Mutations in an antibody Fv designed against a J domain-containing protein

The target is a J domain-containing protein from Myxococcota, and the sequence used here may be a single domain of it. The antibody faces a site made up of helical surface and adjoining loops.

Target sequence: MSYREARELARLRHELRQRLLSSHGDGAQAVLARFRQAAEVHSSTSPELRGEYERWKLRFELLMNAPRPN

Starting Fv: VH: EVQLVESGGGLVQPGGSLRLSCAASGFTFSKHVMSWVRQAPGKGPEWVANISPSGSSTHYVDSVKGRFTISRDNAKNSLYLQMNSLRAEDTAVYYCARGKGGSPNLQYWGQGTLVTVSS VL: DIQMTQSPSSLSASVGDRVTVTCRASEFIRYQLNWYQQKPGKAPKVLIYAAFLLKSGVPSRFSGSGSGTDFTLTISSLQPEDFATYYCQQFYSYPTTFGQGTKLEIK

Folding the sequences together gives this model.
């Protein structure tokens, strides 16, 4: 993984925190997709990234399935 | 493996009653919101009712309120739908469905049981 | 209640074609939308949940996009087993509601 690619991952992590932890999840689709792609590209050298993607995806799922008033 | 098996469908006259059952297996039934969803011939699905994990909270689509009662028996891993004052428009395949967590995000469905309301 | 409007209501296509089906919500529903496939005599099967998340075991030729009110299901290269009826469903609020369906037929 290049230094540019590692810096991009750090940016994606920061953006995921902003979009998922500040409520709503707005715009999270594109950031999740880019993180997933990076995890796939680096699957042999950084296999832990696949697990990290799954944890970000789970946070998004929990946000989308939170109870709402009827 | 999550399995949901509906039973109790059949032919009934308008104004009649029918009780549907759903046997659940492959998950901790008592932790999940459960729903009934119906589908009339040639139409899209319609959510009918749900019930909270404990059975303490229920919700119904307006067209069935006062006529249908959803219930559960967590000891038997079973979901029920008591249908009274049946009408022709209640004719449908009735599916048992489980949401993801406590959400109406219906990710697991049974094979359905057919209810026909006809004179 | 939130109305879900699908288009087209039916579509003819050939194996290998790229197909797009749309779904519009009458109110803002964020990402809380599922896509289902249904074959005759079978229960609906979840393909896509939360607008864009592919259900495990579903082929990667299926994808979903959109947020808010306008949503799209895409099949990148149709296979013979993909001829079915497709439904969208919002799970944003009760009552949860479905579109009327898009029937995908062989040309």
């Amino acid at each position: 993984m290049s230094y540019r690619e590692a810096r991009e991952l750090a940016r994606l992590r920061h953006e995921l925190r902003q979009r998922l932890l500040s409520s709503h999840g707005d715009g999270a689709q594109a950031v999740l997709a880019r993180f997933r792609q990076a995890a796939e590209v680096h699957s042999s050298t950084s296999p832990e990234l696949r697990g990290e993607y799954e944890r970000w995806k789970l946070r998004f799922e929990l946000l989308m399935n939170a109870p709402r008033p009827n | 493996e999550v399995q949901l098996v509906e039973s109790g469908g059949g032919l009934v006259q308008p104004g009649g009653s029918l009780r549907l059952s759903c046997a659940a297996s492959g998950f901790t039934f008592s932790k999940h919101v459960m729903s009934w969803v119906r589908q009339a011939p040639g139409k899209g699905p319609e959510w009918v009712a749900n019930i909270s994990p404990s059975g303490s909270s229920t919700h119904y689509v307006d067209s069935v309120k006062g006529r249908f009662t959803i219930s559960r028996d967590n000891a038997k891993n079973s979901l029920y739908l008591q249908m009274n004052s049946l009408r022709a428009e209640d004719t449908a395949v009735y599916y048992c469905a489980r949401g993801k967590g406590g959400s109406p995000n219906l990710q697991y469905w049974g094979q359905g049981t057919l209810v026909t309301v006809s004179s | 209640d939130i109305q879900m409007t699908q288009s087209p209501s039916s579509l003819s296509a050939s194996v290998g074609d790229r197909v797009t089906v749309t779904c519009r919500a009458s109110e803002f529903i964020r990402y809380q939308l599922n896509w289902y496939q249904q074959k005759p005599g079978k229960a609906p099967k979840v393909l896509i949940y939360a607008a864009f998340l592919l259900k495990s075991g579903v082929p990667s030729r299926f994808s979903g996009s959109g947020s808010g009110t306008d949503f799209t299901l895409t099949i990148s290269s149709l296979q013979p087993e993909d001829f079915a009826t497709y439904y969208c469903q919002q799970f944003y609020s009760y009552p949860t509601t479905f579109g009327q369906g898009t029937k995908l037929e062989i040309k």

All structures and changes in binding described here come from computation, not from measurement. Antibody residues are marked HC (heavy chain) or LC (light chain), and residues without a chain label belong to the target. Numbering runs sequentially along each chain and follows no antibody scheme. Each design is made from, and compared with, the best one so far, called the working design.

The first design carries LC F52→Q in CDR-L2, where the phenylalanine rests against Q29, L32 and F60. It comes out far behind in the prediction. No reliable bound arrangement emerges, possibly because a polar amide covers this largely hydrophobic patch poorly.

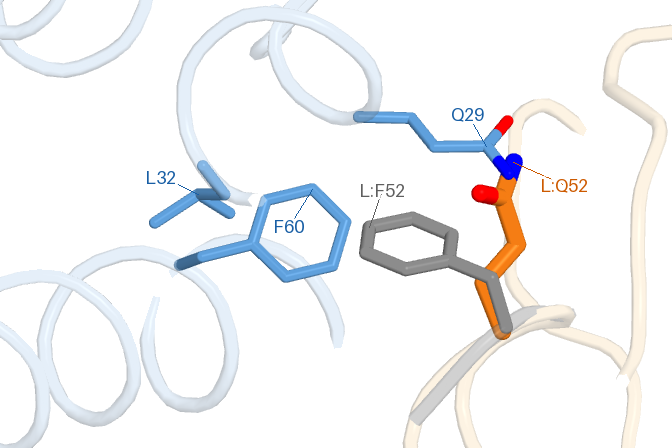
LC F52→Q overlaid on the earlier pose near Q29, L32 and F60, with the old side chain gray, the new one orange and target residues blue. Here and below, any dashes link polar atoms that lie close in one sampled model; the discussion ignores those that don't recur across predictions.

LC A50→P changes a CDR-L2 alanine that only grazes F60 and M64. The mutation is expected to hurt. The complex cannot be modelled with confidence, but proline may crowd the interface or strain the loop backbone.

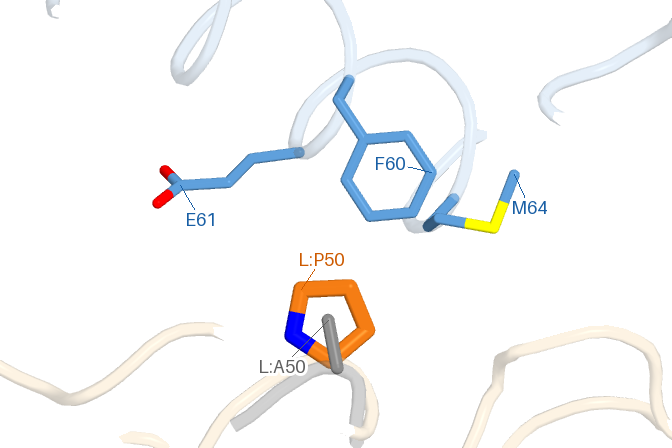
LC A50→P beside F60, E61 and M64.

In CDR-L1, LC Y31→H replaces a tyrosine that lies against Q29, F60 and M64 and hydrogen bonds to the G27 backbone. This design is predicted to bind more weakly. Its placement is uncertain, though the smaller, more polar ring plausibly suits F60 and M64 less well.

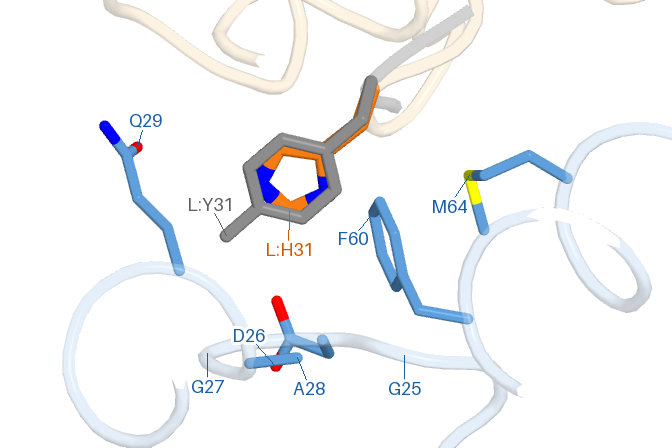
LC Y31→H with G27, Q29, F60 and M64.

LC F28→Y + LC Y92→R alters a CDR-L1 phenylalanine with no consistent target contact and a CDR-L3 tyrosine that leans on R68 and hydrogen bonds to it through its own backbone. The modelled interaction gets stronger, and this becomes the working design. LC Y28 hydrogen bonds to D26, while LC R92 lies against R68 and pairs with it backbone to backbone, despite their like charges. Nearby, LC E27 gains a salt bridge to R68 and LC R30 a hydrogen bond to the L63 backbone. These polar links may explain the gain, which this design alone cannot assign to either mutation.

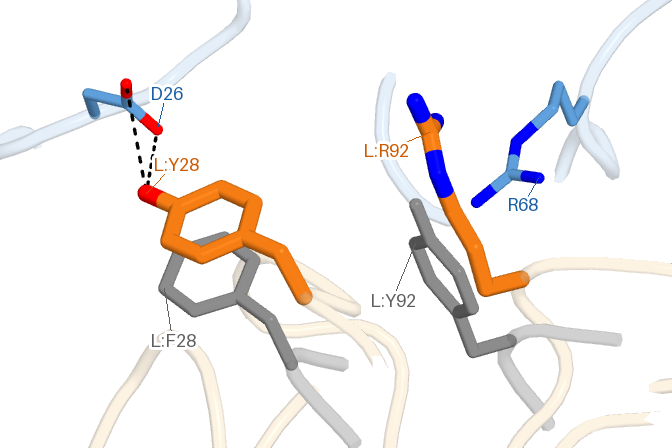
LC F28→Y + LC Y92→R with D26 and R68.

LC F52→K puts lysine in place of the ring that covers Q29, L32 and F60. It is predicted to be severely damaging. The model settles on no dependable pose, and the cost of burying a charge against L32 and F60 is a likely cause.

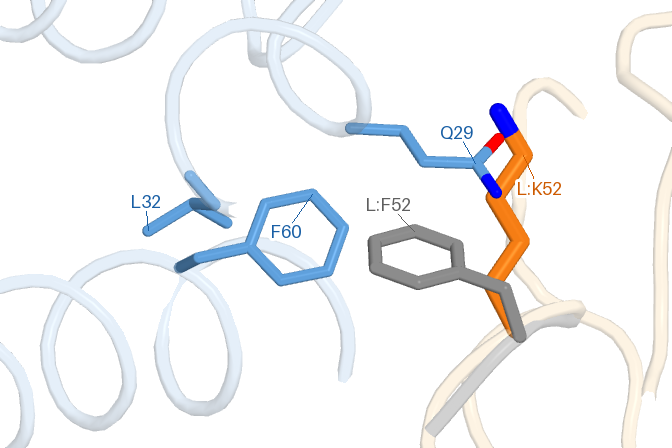
LC F52→K superimposed on the earlier pose, with Q29, L32 and F60.

With LC F52→L, the residue facing Q29, L32 and F60 stays hydrophobic but becomes aliphatic. Predicted binding is much weaker, and the pose is again unresolved. Hydrophobicity alone seems insufficient, which suggests that the ring's flat shape or reach matters.

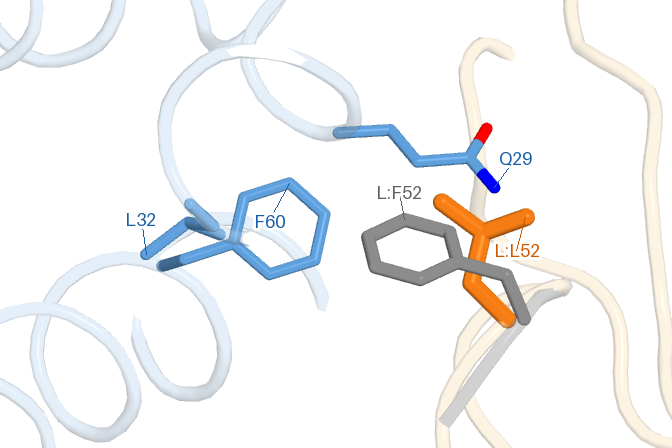
LC F52→L laid onto the earlier pose near Q29, L32 and F60.

LC F91→R changes a CDR-L3 residue in light contact with M64, N65, A66 and P67. The design falls far behind in the prediction and yields no trustworthy complex. Such faint contacts do not explain so large a loss; the phenylalanine may support the neighboring loops, or the space may not accept a charge.

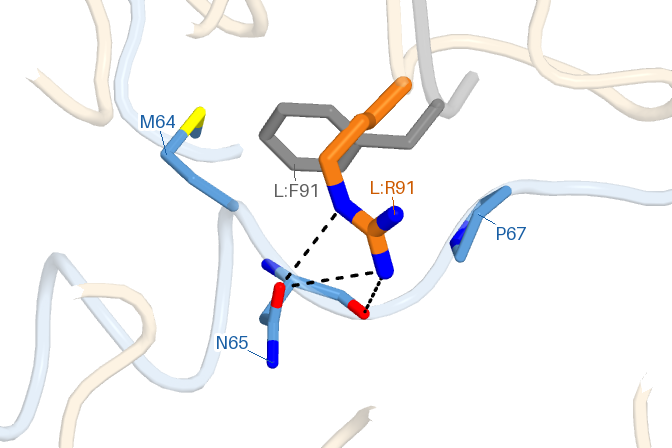
LC F91→R near M64, N65 and P67.

LC F52→Y adds a hydroxyl to the ring that meets Q29, L32 and F60. The modelled interaction gets much weaker, with no well-defined pose. Taken with glutamine, lysine and leucine, this suggests a snug site that favors an aromatic ring without a polar tip.

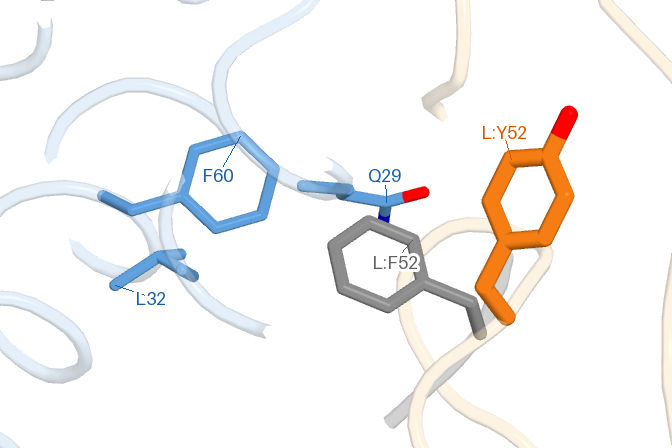
LC F52→Y with Q29, L32 and F60.

LC Y31→W + LC F91→N enlarges the ring lying on Q29, F60 and M64 and puts an amide in place of the ring that skims M64 through P67. The pair is expected to hurt greatly. No convincing pose results, and the cause could be excess bulk at LC 31, lost support at LC 91, or both.

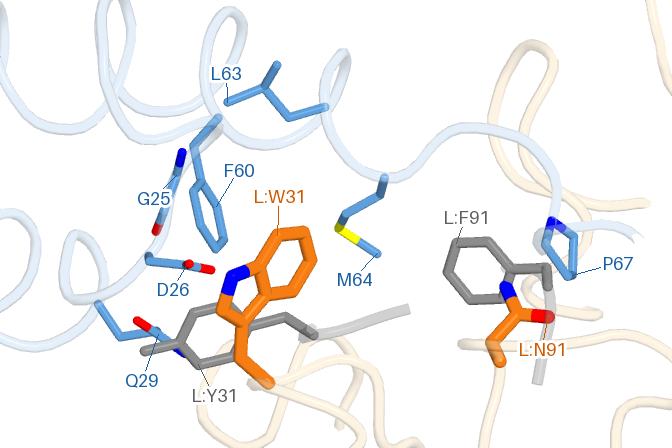
LC Y31→W + LC F91→N among Q29, F60, M64 and P67.

LC Y28→L exchanges the tyrosine that hydrogen bonds to D26 for leucine. This design comes out behind in the prediction. Leucine makes no lasting target contact, and LC R30 loses its bond to the L63 backbone, so the tyrosine probably helps to anchor CDR-L1.

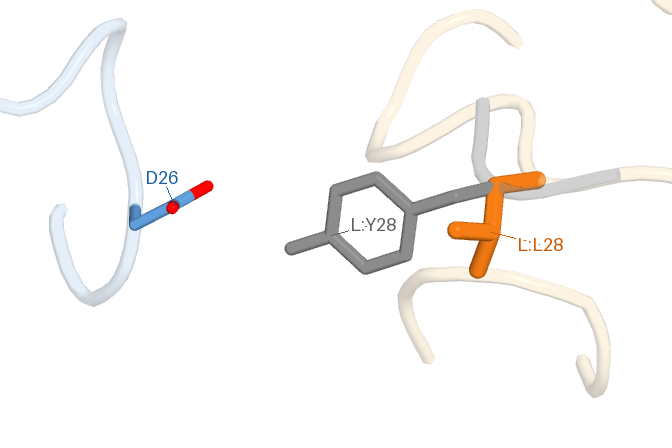
LC Y28→L beside D26.

LC S93→A removes the hydroxyl from a CDR-L3 serine that brushes P67 and R68. The mutation is predicted to be advantageous and joins the working design. Alanine touches the same residues just as lightly, so the contacts offer no explanation; an effect on loop conformation is possible.

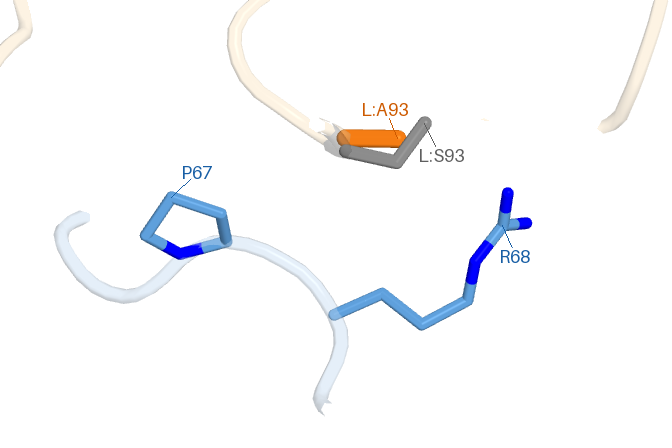
LC S93→A next to P67 and R68.

LC R92→Y restores the starting residue where arginine lies along R68 and bonds to its backbone. The reversion is predicted to bind more weakly. Tyrosine still rests on R68, but the backbone bond and the LC E27 salt bridge disappear, as do the contacts of LC R30 with L63 and M64. Hydrogen bonds gained from HC N105 to N65 and from LC Y31 to the G27 backbone apparently do not compensate. Arginine may therefore help by organizing its neighbors, outweighing any repulsion from R68.

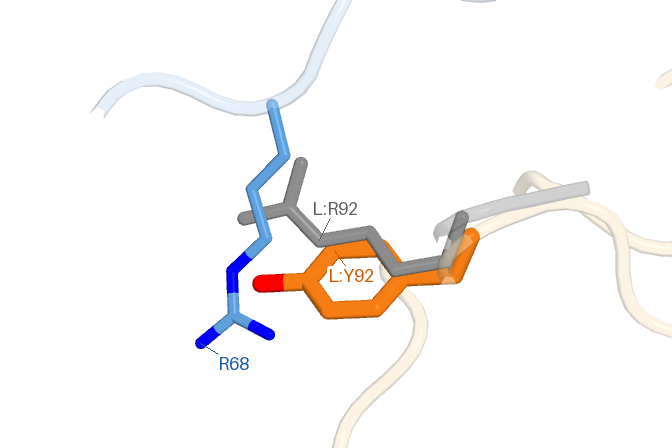
LC R92→Y alongside R68.

LC Y31→S + LC Y94→E replaces the tyrosine on Q29, F60 and M64 and a CDR-L3 tyrosine that sits against P67. The combination is predicted to be highly damaging. Serine scarcely reaches F60 and M64, and glutamate finds no stable partner. Although hydrogen bonds appear elsewhere, LC E27 loses its salt bridge and LC R30 its bonds to the H24 and L63 backbones. Lost aromatic packing is a likely cause, but the share of each mutation is unknown.

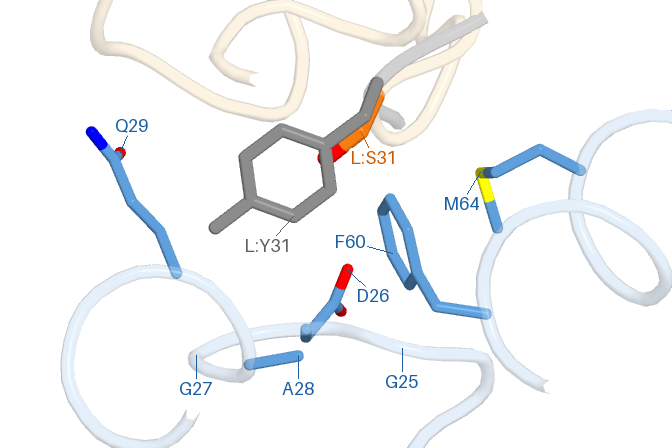
LC Y31→S with G27, Q29, F60 and M64.

In CDR-H3, HC S103→L changes a serine that nestles against N65 and hydrogen bonds to it. The modelled interaction gets weaker. Leucine only skims M64, N65 and A66, while LC Q32 loses its bond to the A66 backbone and LC R30 its hold on L63 and M64. A small polar side chain seems to suit the N65 amide better.

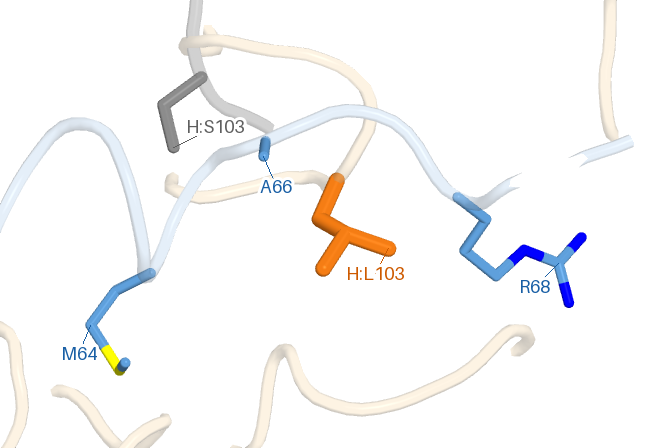
HC S103→L near M64, A66 and R68, with the earlier binder laid onto the new pose.

LC Q32→R alters a CDR-L1 glutamine that contacts M64 and hydrogen bonds to the backbones of M64 and A66. This design is predicted to bind far more weakly. Arginine bonds to the L63 and M64 backbones but brings its charge close to R68, and the LC E27 salt bridge is lost. LC R30 trades its backbone bonds for packing on H24 and a salt bridge to D26. The longer, charged side chain probably disrupts the local network more than the new contacts can repay.

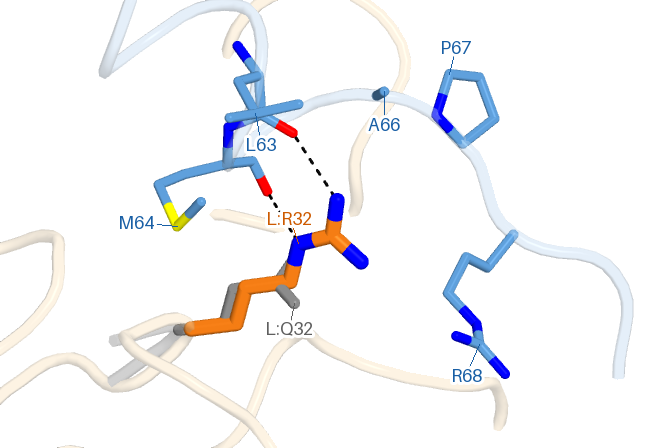
LC Q32→R with L63, M64, A66 and R68.

LC Y49→F takes the hydroxyl from a framework tyrosine that both touches E61 and hydrogen bonds to it. The change is expected to hurt. The ring stays against E61 without the bond, and LC A50 loses packing against F60, although LC Y31 gains a bond to the G27 backbone. The missing link to E61 is the simplest explanation.

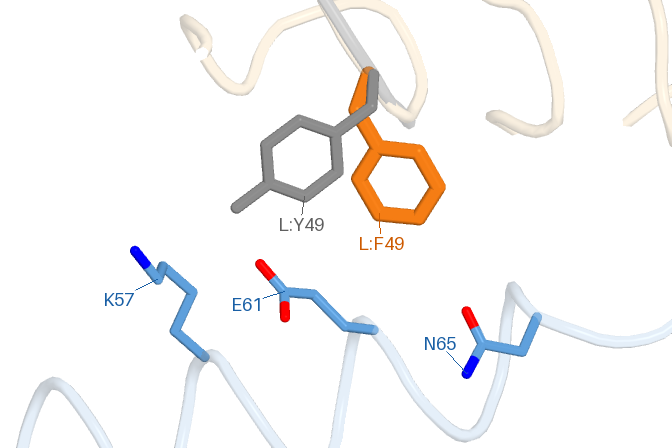
LC Y49→F near K57, E61 and N65.

HC K100→V replaces the CDR-H3 lysine that forms a salt bridge with E61. It is predicted to be tolerated, with essentially no change, and the working design keeps lysine. Valine settles against N65, and HC N105 gains a hydrogen bond to that residue. Either these contacts offset the salt bridge, or the bridge contributes little.

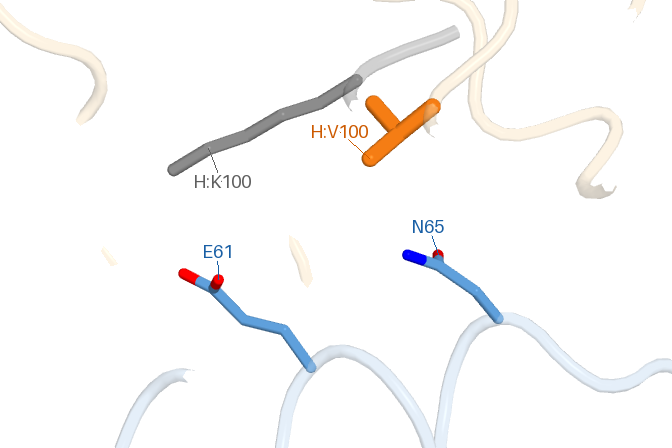
HC K100→V with E61 and N65.

LC R30→Y changes the CDR-L1 arginine that touches M64 and hydrogen bonds to the H24 and L63 backbones. The design comes out ahead in the prediction and becomes the working design. Tyrosine lies across H24, D26 and M64. LC Y28 adds packing against D26 and HC N105 both touches and hydrogen bonds to N65, while LC F52 draws away from L32. A broad, rigid ring may fill this space better than a flexible arginine does.

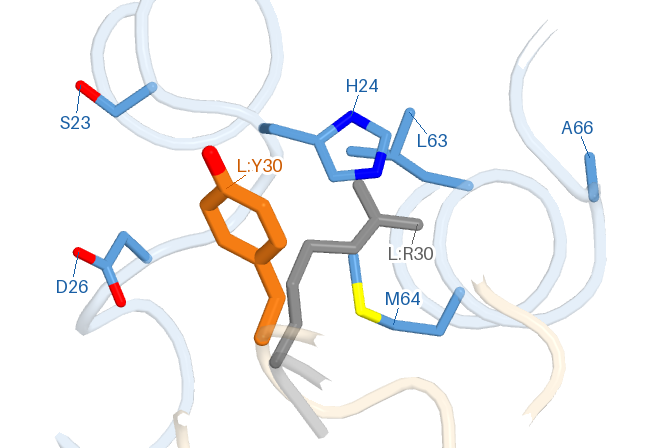
LC R30→Y among H24, D26, L63 and M64.

The best design overall thus carries LC F28→Y + LC R30→Y + LC Y92→R + LC S93→A. It comes out far ahead of the starting Fv in the prediction, and its interface is modelled with confidence.

Final Fv: VH: EVQLVESGGGLVQPGGSLRLSCAASGFTFSKHVMSWVRQAPGKGPEWVANISPSGSSTHYVDSVKGRFTISRDNAKNSLYLQMNSLRAEDTAVYYCARGKGGSPNLQYWGQGTLVTVSS VL: DIQMTQSPSSLSASVGDRVTVTCRASEYIYYQLNWYQQKPGKAPKVLIYAAFLLKSGVPSRFSGSGSGTDFTLTISSLQPEDFATYYCQQFRAYPTTFGQGTKLEIK

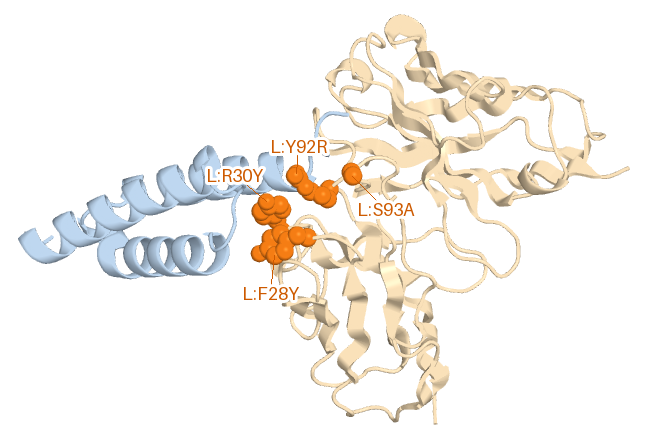
The final complex, with the target pale blue, the binder pale orange and side chains that differ from the start as orange spheres.

Against this target, the predictions favor aromatic cover over Q29, F60 and M64, with phenylalanine at LC 52, tyrosine at LC 31, and a tyrosine at LC 30 extending toward H24 and D26. Around this core they favor neutral hydrogen-bonding side chains: LC Y28 for D26, LC Y49 for E61, LC Q32 for the M64 and A66 backbones, and HC S103 for N65. Near R68 they prefer arginine at LC 92, which accompanies the LC E27 salt bridge, and alanine at LC 93. HC 100 accepts lysine or valine. They disfavor even conservative replacement of LC F52, as well as proline at LC 50, arginine at LC 32 or LC 91, and nonpolar substitutes for the hydroxyl-bearing residues that meet D26, E61 and N65.